Engineer: The target is an ArpU family phage transcriptional regulator from Thomasclavelia, and the site lies mostly on its helices. The binder is a 70-residue minibinder with three helices.

Target sequence: MKESKYELKNWKRWKHTVVLLNNTKEQLENKKNDLYIDNNHNQIVKKINNLMEECKQYDQIIFYYQFFIQRLECAINDLLNEEEKICVLIYANDPDNSSKREYSALEKGISRTTYYKILSNACNKLDKVLAPKVNQHSTKEL

Starting binder: SKEEEIEIAFYAYDKILEYMFHRSFDKEEFKEILKEIIKKMEDYKSKSKPSESMIKMLELAKEELKKLEE

Structure prediction before any mutation:
């Protein structure tokens, strides 16, 4: 799979993941704040320290996803013309459903053949900047 | 230029990505990476009008560095 299509398939998923991680982090902060109210100090200090460390781990993961999203959006906005942006967004919305993509393109006045031509041109432009080698040592999820 | 902006944005991404796949966390190494990419983006901002996306990348890097310096 071309790097641009891999990135575009993950673009919406990364945004959704950031929302979920922020919600999880907020729940951890609420648990930490509830523990400050409790009068049982000895075990509370250990629990608060563990929650703080877990929140820091979520912060780092959120930073990575947000950084990945923003550099992809930079490339999309700087390299692509408006038709190319539309076709890329249609792909990102339904990467595994070509019939749905073709219908969405038609709603925008773009024929099936023209859609695939524009998408191919856009992906070729994006591939010129997106194809850095990723370290193959360990990839948990991308 | 837009080409320069993209080059800087992806330089910063490559540095962060490379660090993310290290086996052991090195807080001082991460801080130096953040300082380096912040400098590159600040230098670009001083001579050009950055995109909204680059402004957000700069803000993200600065906030992360601040957290590490606590």
């Amino acid at each position: 799979m071309k790097e641009s299509k891999y990135e575009l398939k993950n673009w919406k998923r990364w945004k959704h993941t950031v929302v979920l991680l922020n919600n999880t982090k907020e729940q951890l902060e609420n648990k930490k704040n509830d523990l400050y109210i409790d009068n049982n100090h000895n075990q509370i200090v250990k629990k608060i320290n563990n929650l703080m460390e877990e929140c820091k781990q979520y912060d780092q993961i959120i930073f990575y996803y947000q950084f990945f999203i923003q550099r992809l959006e930079c490339a999309i906005n700087d390299l692509l013309n408006e038709e190319e942006k539309i076709c890329v967004l249609i792909y990102a919305n339904d990467p595994d459903n070509s019939s749905k993509r073709e219908y969405s393109a038609l709603e925008k006045g773009i024929s099936r053949t023209t859609y695939y031509k524009i998408l191919s041109n856009a992906c070729n432009k994006l591939d010129k900047v997106l194809a850095p080698k990723v370290n193959q040592h360990s990839t948990k999820e991308l | 230029s837009k080409e320069e902006e993209i080059e800087i944005a992806f330089y910063a991404y490559d540095k962060i990505l490379e660090y993310m796949f290290h086996r052991s966390f090195d807080k001082e190494e991460f801080k130096e990476i953040l300082k380096e990419i912040i400098k590159k983006m600040e230098d670009y901002k001083s001579k050009s009008k950055p995109s909204e996306s680059m402004i957000k990348m700069l803000e993200l890097a600065k906030e992360e560095l601040k957290k590490l310096e606590e």

Analyst: All structures and binding effects here come from computed models of the complex, not measurements. Each round changes the baseline, the best binder so far.

Engineer: What happens with glycine in place of Met20 and phenylalanine in place of Met57?

Analyst: Met20, in helix 1, rests against target Tyr64 and Phe68; Met57, in helix 3, meets target Phe67, Gln70 and Arg71. The pair is expected to reduce affinity greatly and is dropped. No reliable binding arrangement emerges. Glycine may leave a cavity, or the rigid ring may crowd the interface.

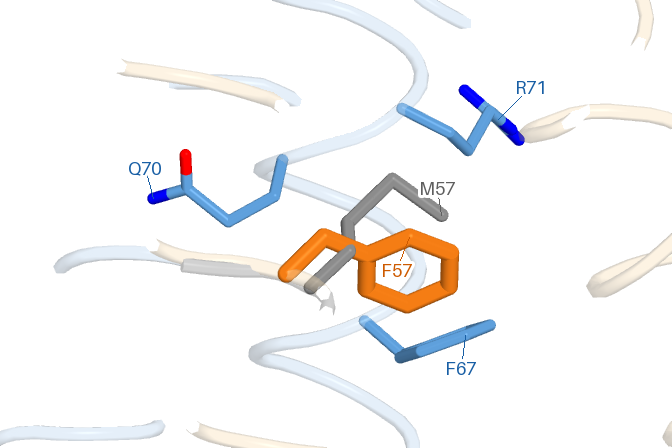
Phenylalanine (orange) in place of Met57 (gray), overlaid on the earlier pose beside target Phe67, Gln70 and Arg71 (blue). These views use one predicted model apiece and draw its polar contacts as dashes; the text follows the consensus of the predictions, so the two can differ.

Engineer: And valine in place of Ile16?

Analyst: This helix 1 isoleucine touches target Phe63, Tyr64 and Phe67. Valine is predicted to be beneficial and enters the baseline. It keeps the same partners, so perhaps the shorter branched side chain fits more comfortably among their rings.

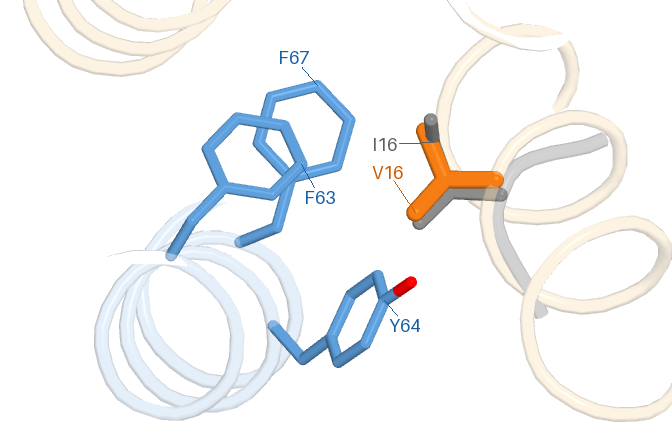
Valine in place of Ile16, with target Phe63, Tyr64 and Phe67.

Engineer: Next come lysine in place of Ala9, phenylalanine in place of Tyr13, arginine in place of Glu64 and glutamine in place of Lys67.

Analyst: In helix 1, Ala9 grazes target Arg71 and Cys74, while Tyr13 contacts target Phe68 and hydrogen-bonds to Arg71. In helix 3, Glu64 touches target Phe63, and Lys67 pairs with target Asp59 near the positive Lys25. The calculation favors this set, which is carried forward.

Lys9 forms a salt bridge with target Asp78, and Phe13 lies against target Phe67, Gln70, Arg71 and Cys74. Arg64 reaches target Asp59, Gln60 and Phe63, while Gln67 still touches that aspartate. Better charge matching and ring packing may both contribute, but no change can be credited alone.

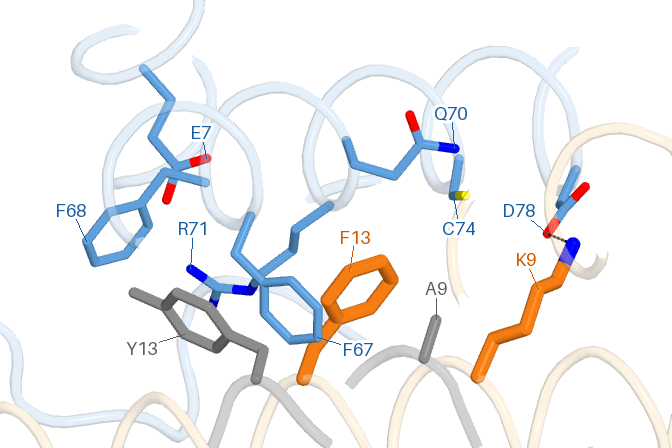
Phenylalanine in place of Tyr13 and lysine in place of Ala9, with target Phe67, Gln70, Arg71, Cys74 and Asp78.

Engineer: What about tryptophan in place of Tyr19, valine in place of Leu34, leucine in place of Ile37 and phenylalanine in place of Arg64?

Analyst: The first three only brush target Tyr64, Phe63 and Phe67, respectively; Arg64 meets target Asp59, Gln60 and Phe63. This round is predicted to be deleterious, so the baseline stands. Trp19 stays marginal, Val34 and Leu37 in helix 2 lose touch, and Phe64 retains only target Phe63. A ring may suit that partly polar patch less well than arginine.

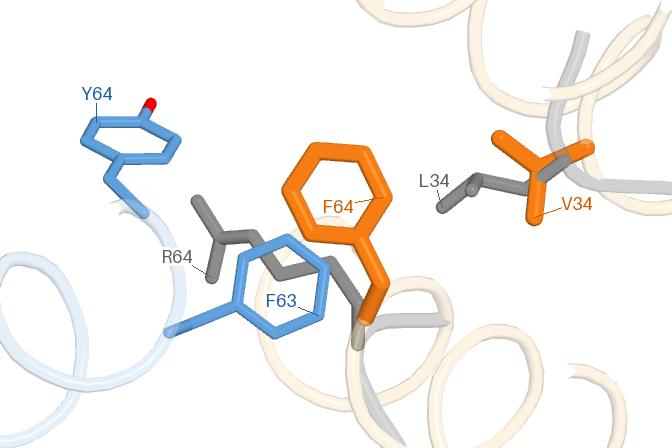
Phenylalanine in place of Arg64 and valine in place of Leu34, near target Phe63 and Tyr64, with the old binder overlaid on the new pose.

Engineer: Now glycine in place of Leu17, leucine in place of Phe21, proline in place of Arg23 and isoleucine in place of Met41?

Analyst: In helix 1, Leu17 contacts target Phe68 and Arg71, and Phe21 contacts target Val134 and Gln136. Arg23, in a loop, and Met41, in helix 2, have no lasting target partner. The combination is predicted to be neutral and is not kept. Of the new residues, only Gly17 even skims the target, at Phe67. Gains elsewhere, including binder Met20 against that same ring, may compensate.

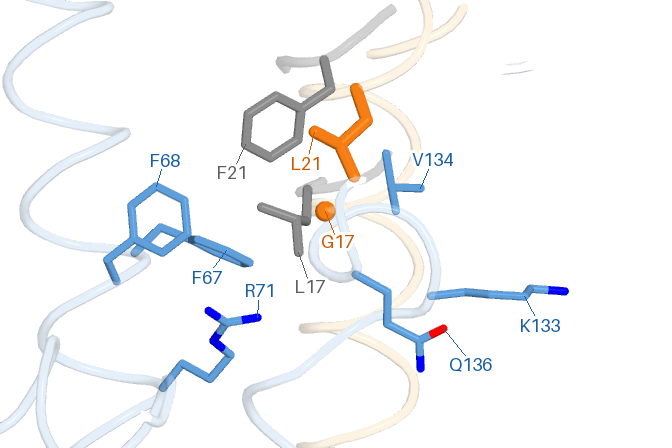
Leucine in place of Phe21 and glycine in place of Leu17, with target Phe67, Phe68, Arg71, Val134 and Gln136.

Engineer: How do aspartate in place of Ser53 and leucine in place of Met57 fare?

Analyst: In helix 3, Ser53 lightly touches target Gln70 and Cys74, and Met57 leans on that glutamine. The pair is expected to enhance affinity and joins the baseline. Asp53 hydrogen-bonds to target Asn77, makes a backbone hydrogen bond with target Gln70 and sits against target Cys74. Leu57 keeps methionine's contact. The added bonds plausibly outweigh repulsion from nearby target Asp78, though leucine may also contribute.

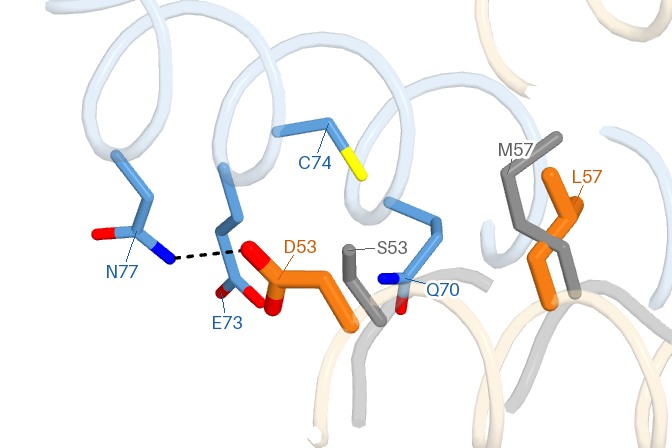
Aspartate in place of Ser53 and leucine in place of Met57, with target Gln70, Glu73, Cys74 and Asn77.

Engineer: And leucine in place of both Phe21 and Ile55?

Analyst: Phe21 touches Val134 in a target loop; Ile55, in helix 3, has no consistent target contact. Affinity is expected to stay about level, and the baseline holds. Neither leucine engages the target, suggesting that the loop contact is dispensable or offset by binder Phe30 now reaching target Gln60 and Tyr64.

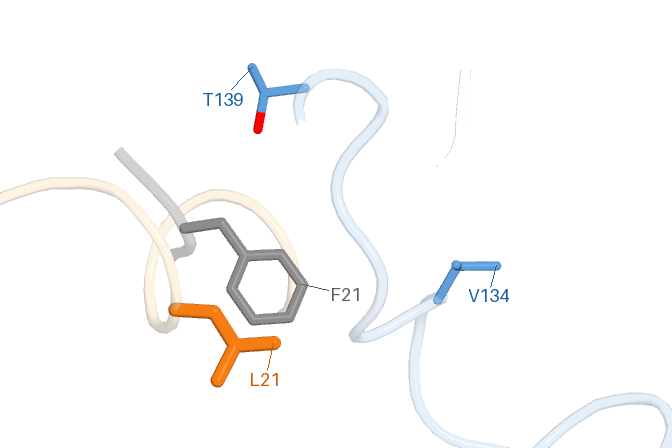
Leucine in place of Phe21, with target Val134 and Thr139.

Engineer: Consider serine in place of Ile6, tryptophan in place of Phe13, glutamate in place of Lys56 and lysine in place of Leu60.

Analyst: Ile6 meets target Asp78, and Phe13 spans target Phe67, Gln70, Arg71 and Cys74. In helix 3, Lys56 touches target Gln70, and Leu60 target Phe63 and Gln66. The set is strongly disfavored by the calculation and discarded. The binder cannot be placed with confidence. An oversized ring or a charge against target Phe63 could be responsible.

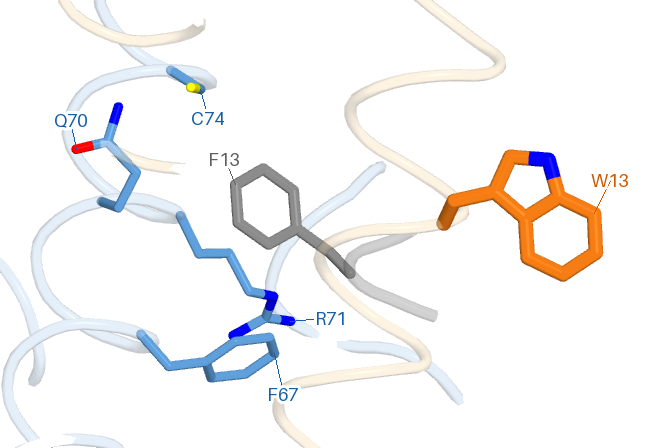
Tryptophan in place of Phe13, overlaid on the earlier pose beside target Phe67, Gln70, Arg71 and Cys74.

Engineer: What does serine in place of Glu5 do?

Analyst: Glu5, early in helix 1, has no stable target contact in this baseline. The change is predicted to be neutral and is left out. Serine finds no partner either, which probably explains the indifference.

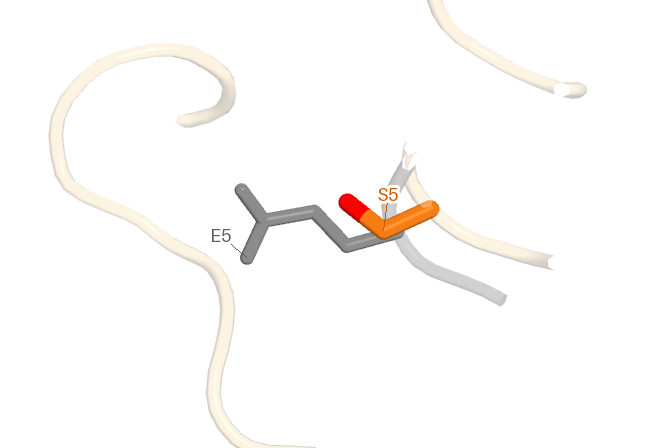
Serine in place of Glu5, with no target residue close enough to draw.

Engineer: And glutamate in place of Leu17?

Analyst: Leu17 now lies against target Phe67 and Phe68. The calculation has no real preference, so leucine stays. Glu17 forms a salt bridge with target Arg71, which may repay the lost hydrophobic packing.

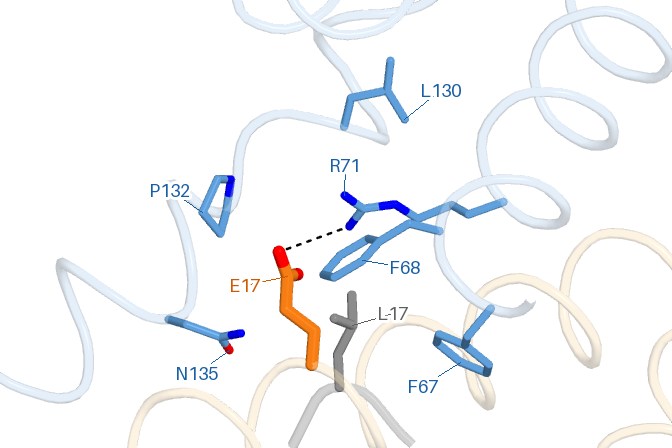
Glutamate in place of Leu17, with target Phe67, Phe68 and Arg71.

Engineer: What of tyrosine in place of Phe13, isoleucine in place of Val16, glycine in place of Leu17 and isoleucine in place of Gln67?

Analyst: The first three share target Phe67, with Val16 also touching target Phe63 and Leu17 target Phe68. Binder Gln67 meets target Asp59. These changes are predicted to be highly deleterious and are rejected. There is no dependable complex to inspect. Tyr13, Ile16 and Gly17 each appear in earlier designs that dock, so the cause may be their combination or the nonpolar Ile67 beside an aspartate.

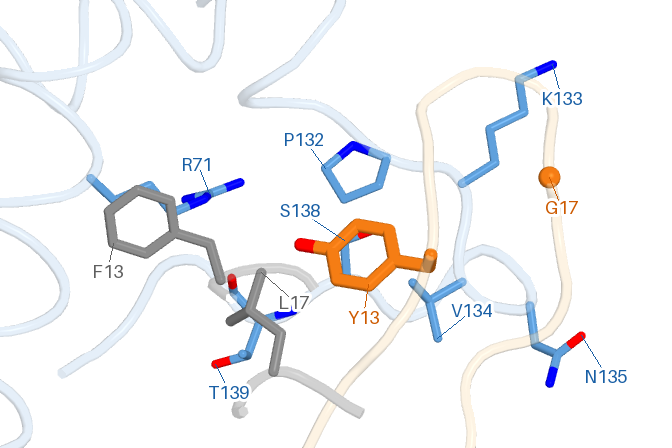
Tyrosine in place of Phe13 and glycine in place of Leu17, overlaid on the earlier pose with target Arg71, Pro132, Val134 and Asn135.

Engineer: Then phenylalanine in place of both Lys9 and Met20, methionine in place of Phe13 and valine in place of Lys56?

Analyst: Lys9 pairs with target Asp78, and Met20 covers target Tyr64, Phe67 and Phe68. Phe13 occupies the middle of the site, sharing target Gln70 with Lys56. The set is expected to reduce affinity sharply, leaving the baseline unchanged. No trustworthy pose results. Removing a salt bridge while reshaping the central packing may be too disruptive.

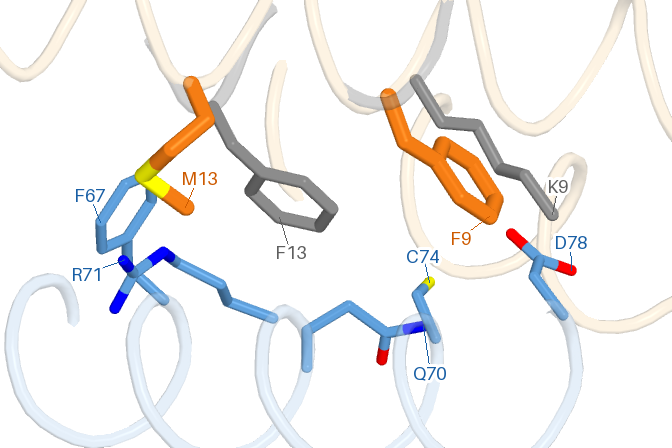
Methionine in place of Phe13 and phenylalanine in place of Lys9, overlaid on the earlier pose with target Phe67, Gln70, Arg71, Cys74 and Asp78.

Engineer: How about isoleucine in place of Leu17?

Analyst: Leucine's partners are target Phe67 and Phe68. Isoleucine is predicted to be neutral and is not adopted. It keeps both and adds target Arg71, so a similarly sized hydrophobic side chain seems to do much the same job.

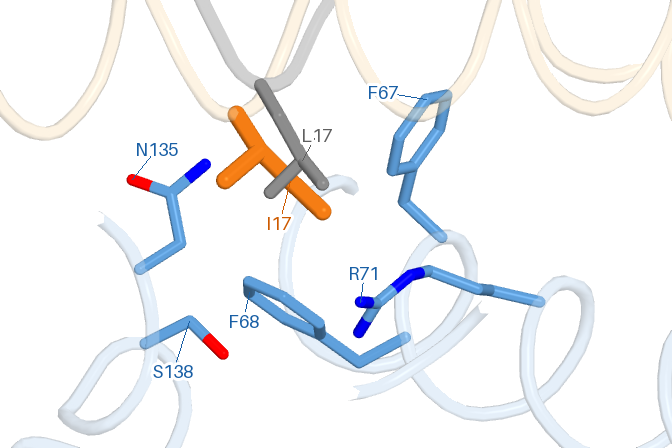
Isoleucine in place of Leu17, with target Phe67, Phe68 and Arg71.

Engineer: And glycine in place of Leu17 with serine in place of Glu70?

Analyst: Leu17 touches those same target rings, while Glu70, the binder's last residue, has no regular target partner. The calculation heavily disfavors the pair, and it is set aside. The binder's placement becomes uncertain. Glycine can remove packing and loosen a helix, yet it is tolerated here in an earlier combination, so the contacts do not fully explain this result.

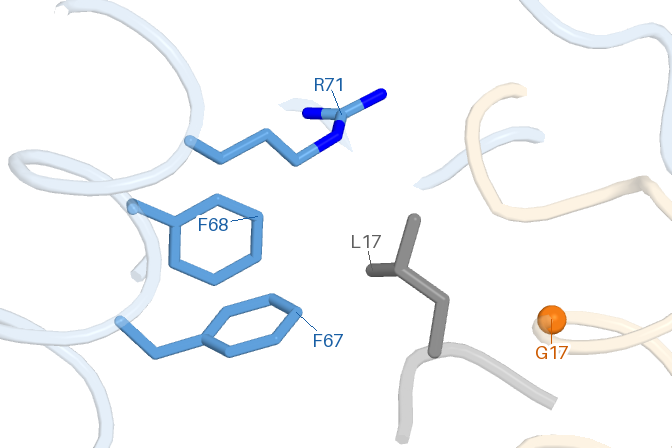
Glycine in place of Leu17, overlaid on the earlier pose with target Phe67, Phe68 and Arg71.

Engineer: What follows from asparagine in place of Phe30?

Analyst: Phe30 reaches from helix 2 to target Phe63. Little change in affinity is expected, and phenylalanine remains. Asn30 loses the contact, perhaps cheaply because binder Val16, Leu60 and Arg64 also cover that ring.

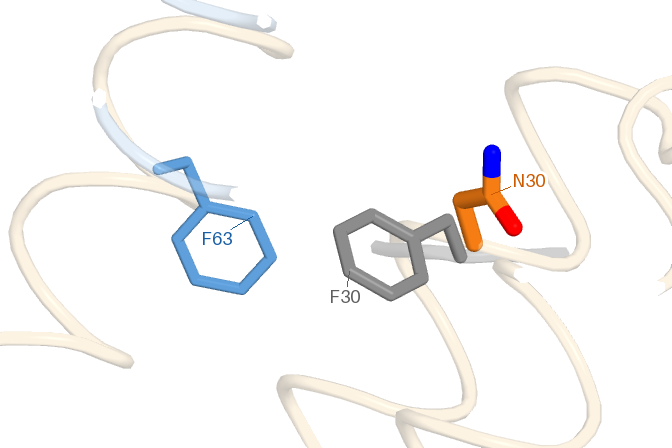
Asparagine in place of Phe30, with target Phe63.

Engineer: Take tryptophan in place of Phe10, tyrosine in place of Phe25, glutamate in place of Leu60 and glutamine in place of Arg64.

Analyst: Phe10, in helix 1, nestles against target Cys74, Ala75 and Val129, and loop residue Phe25 grazes target Gln60. Leu60 and Arg64 both contact target Phe63. This round is predicted to be severely deleterious and goes no further. It yields no convincing complex. Crowding at binder position 10 or a charge at 60 might explain that, but neither is isolated.

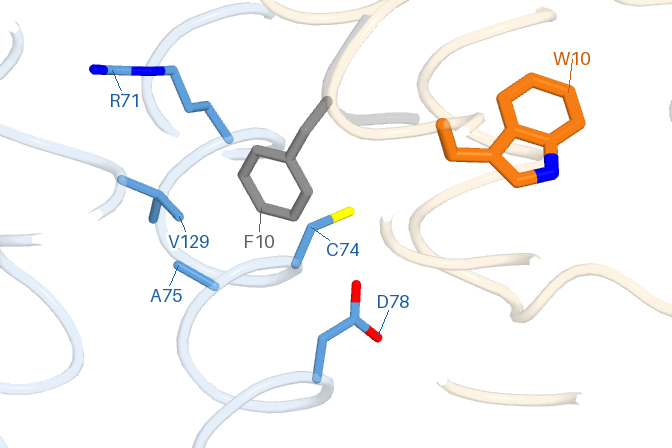
Tryptophan in place of Phe10, overlaid on the earlier pose with target Cys74, Ala75, Asp78 and Val129.

Engineer: And tyrosine in place of Phe10 with leucine in place of Phe30?

Analyst: Phe10 contacts target Cys74, Ala75 and Val129; Phe30 contacts target Phe63. The pair is predicted to be neutral and is not retained. Tyr10 keeps much of the packing and hydrogen-bonds to target Asp78 and the backbone of target Cys74 and Ala75, while Leu30 loses contact. Those bonds may merely repay the cost of taking the hydroxyl out of water.

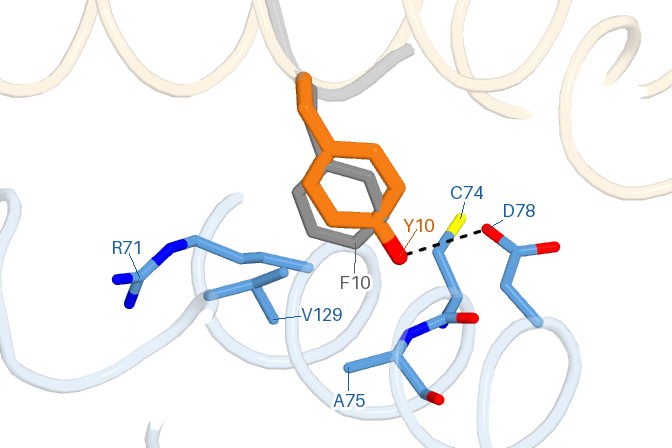
Tyrosine in place of Phe10, with target Cys74, Ala75, Asp78 and Val129.

Engineer: Which design comes out best overall?

Analyst: The one carrying Lys9, Phe13, Val16, Asp53, Leu57, Arg64 and Gln67. Together these changes are expected to enhance affinity greatly over the start, and the interface is confidently predicted.

Final binder: SKEEEIEIKFYAFDKVLEYMFHRSFDKEEFKEILKEIIKKMEDYKSKSKPSEDMIKLLELAKERLKQLEE

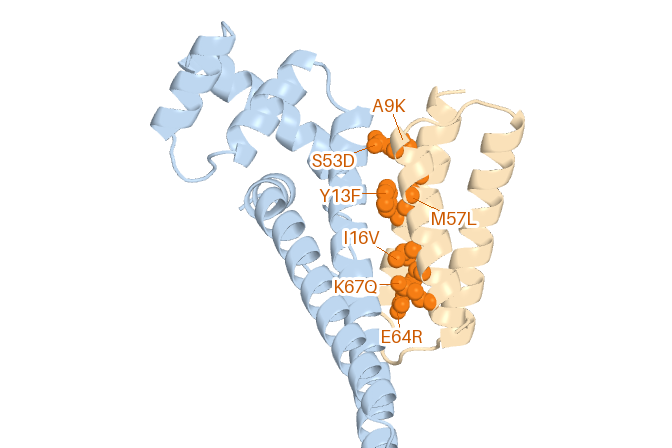
The final complex, with the target pale blue, the binder pale orange and side chains that differ from the start as orange spheres.

Engineer: What does this target want from a binder?

Analyst: The predictions favor a hydrophobic face against target Phe63, Tyr64, Phe67 and Phe68, extending toward Cys74. The binder supplies rings at 10 and 13, a compact valine at 16, methionine at 20 and leucine at 60. Around these, the favored combinations put a positive side chain at 9 for target Asp78, a hydrogen-bond acceptor at 53 for target Asn77, leucine at 57 against target Gln70, and arginine at 64 and glutamine at 67 near target Gln60 and Asp59.

Binder positions 5, 21 and 30 look tolerant, and 17 accepts isoleucine or glutamate. The predictions argue for caution with glycine at 17 or 20, tryptophan at 10 or 13, and charge at 60, although each warning comes from changes made in combination.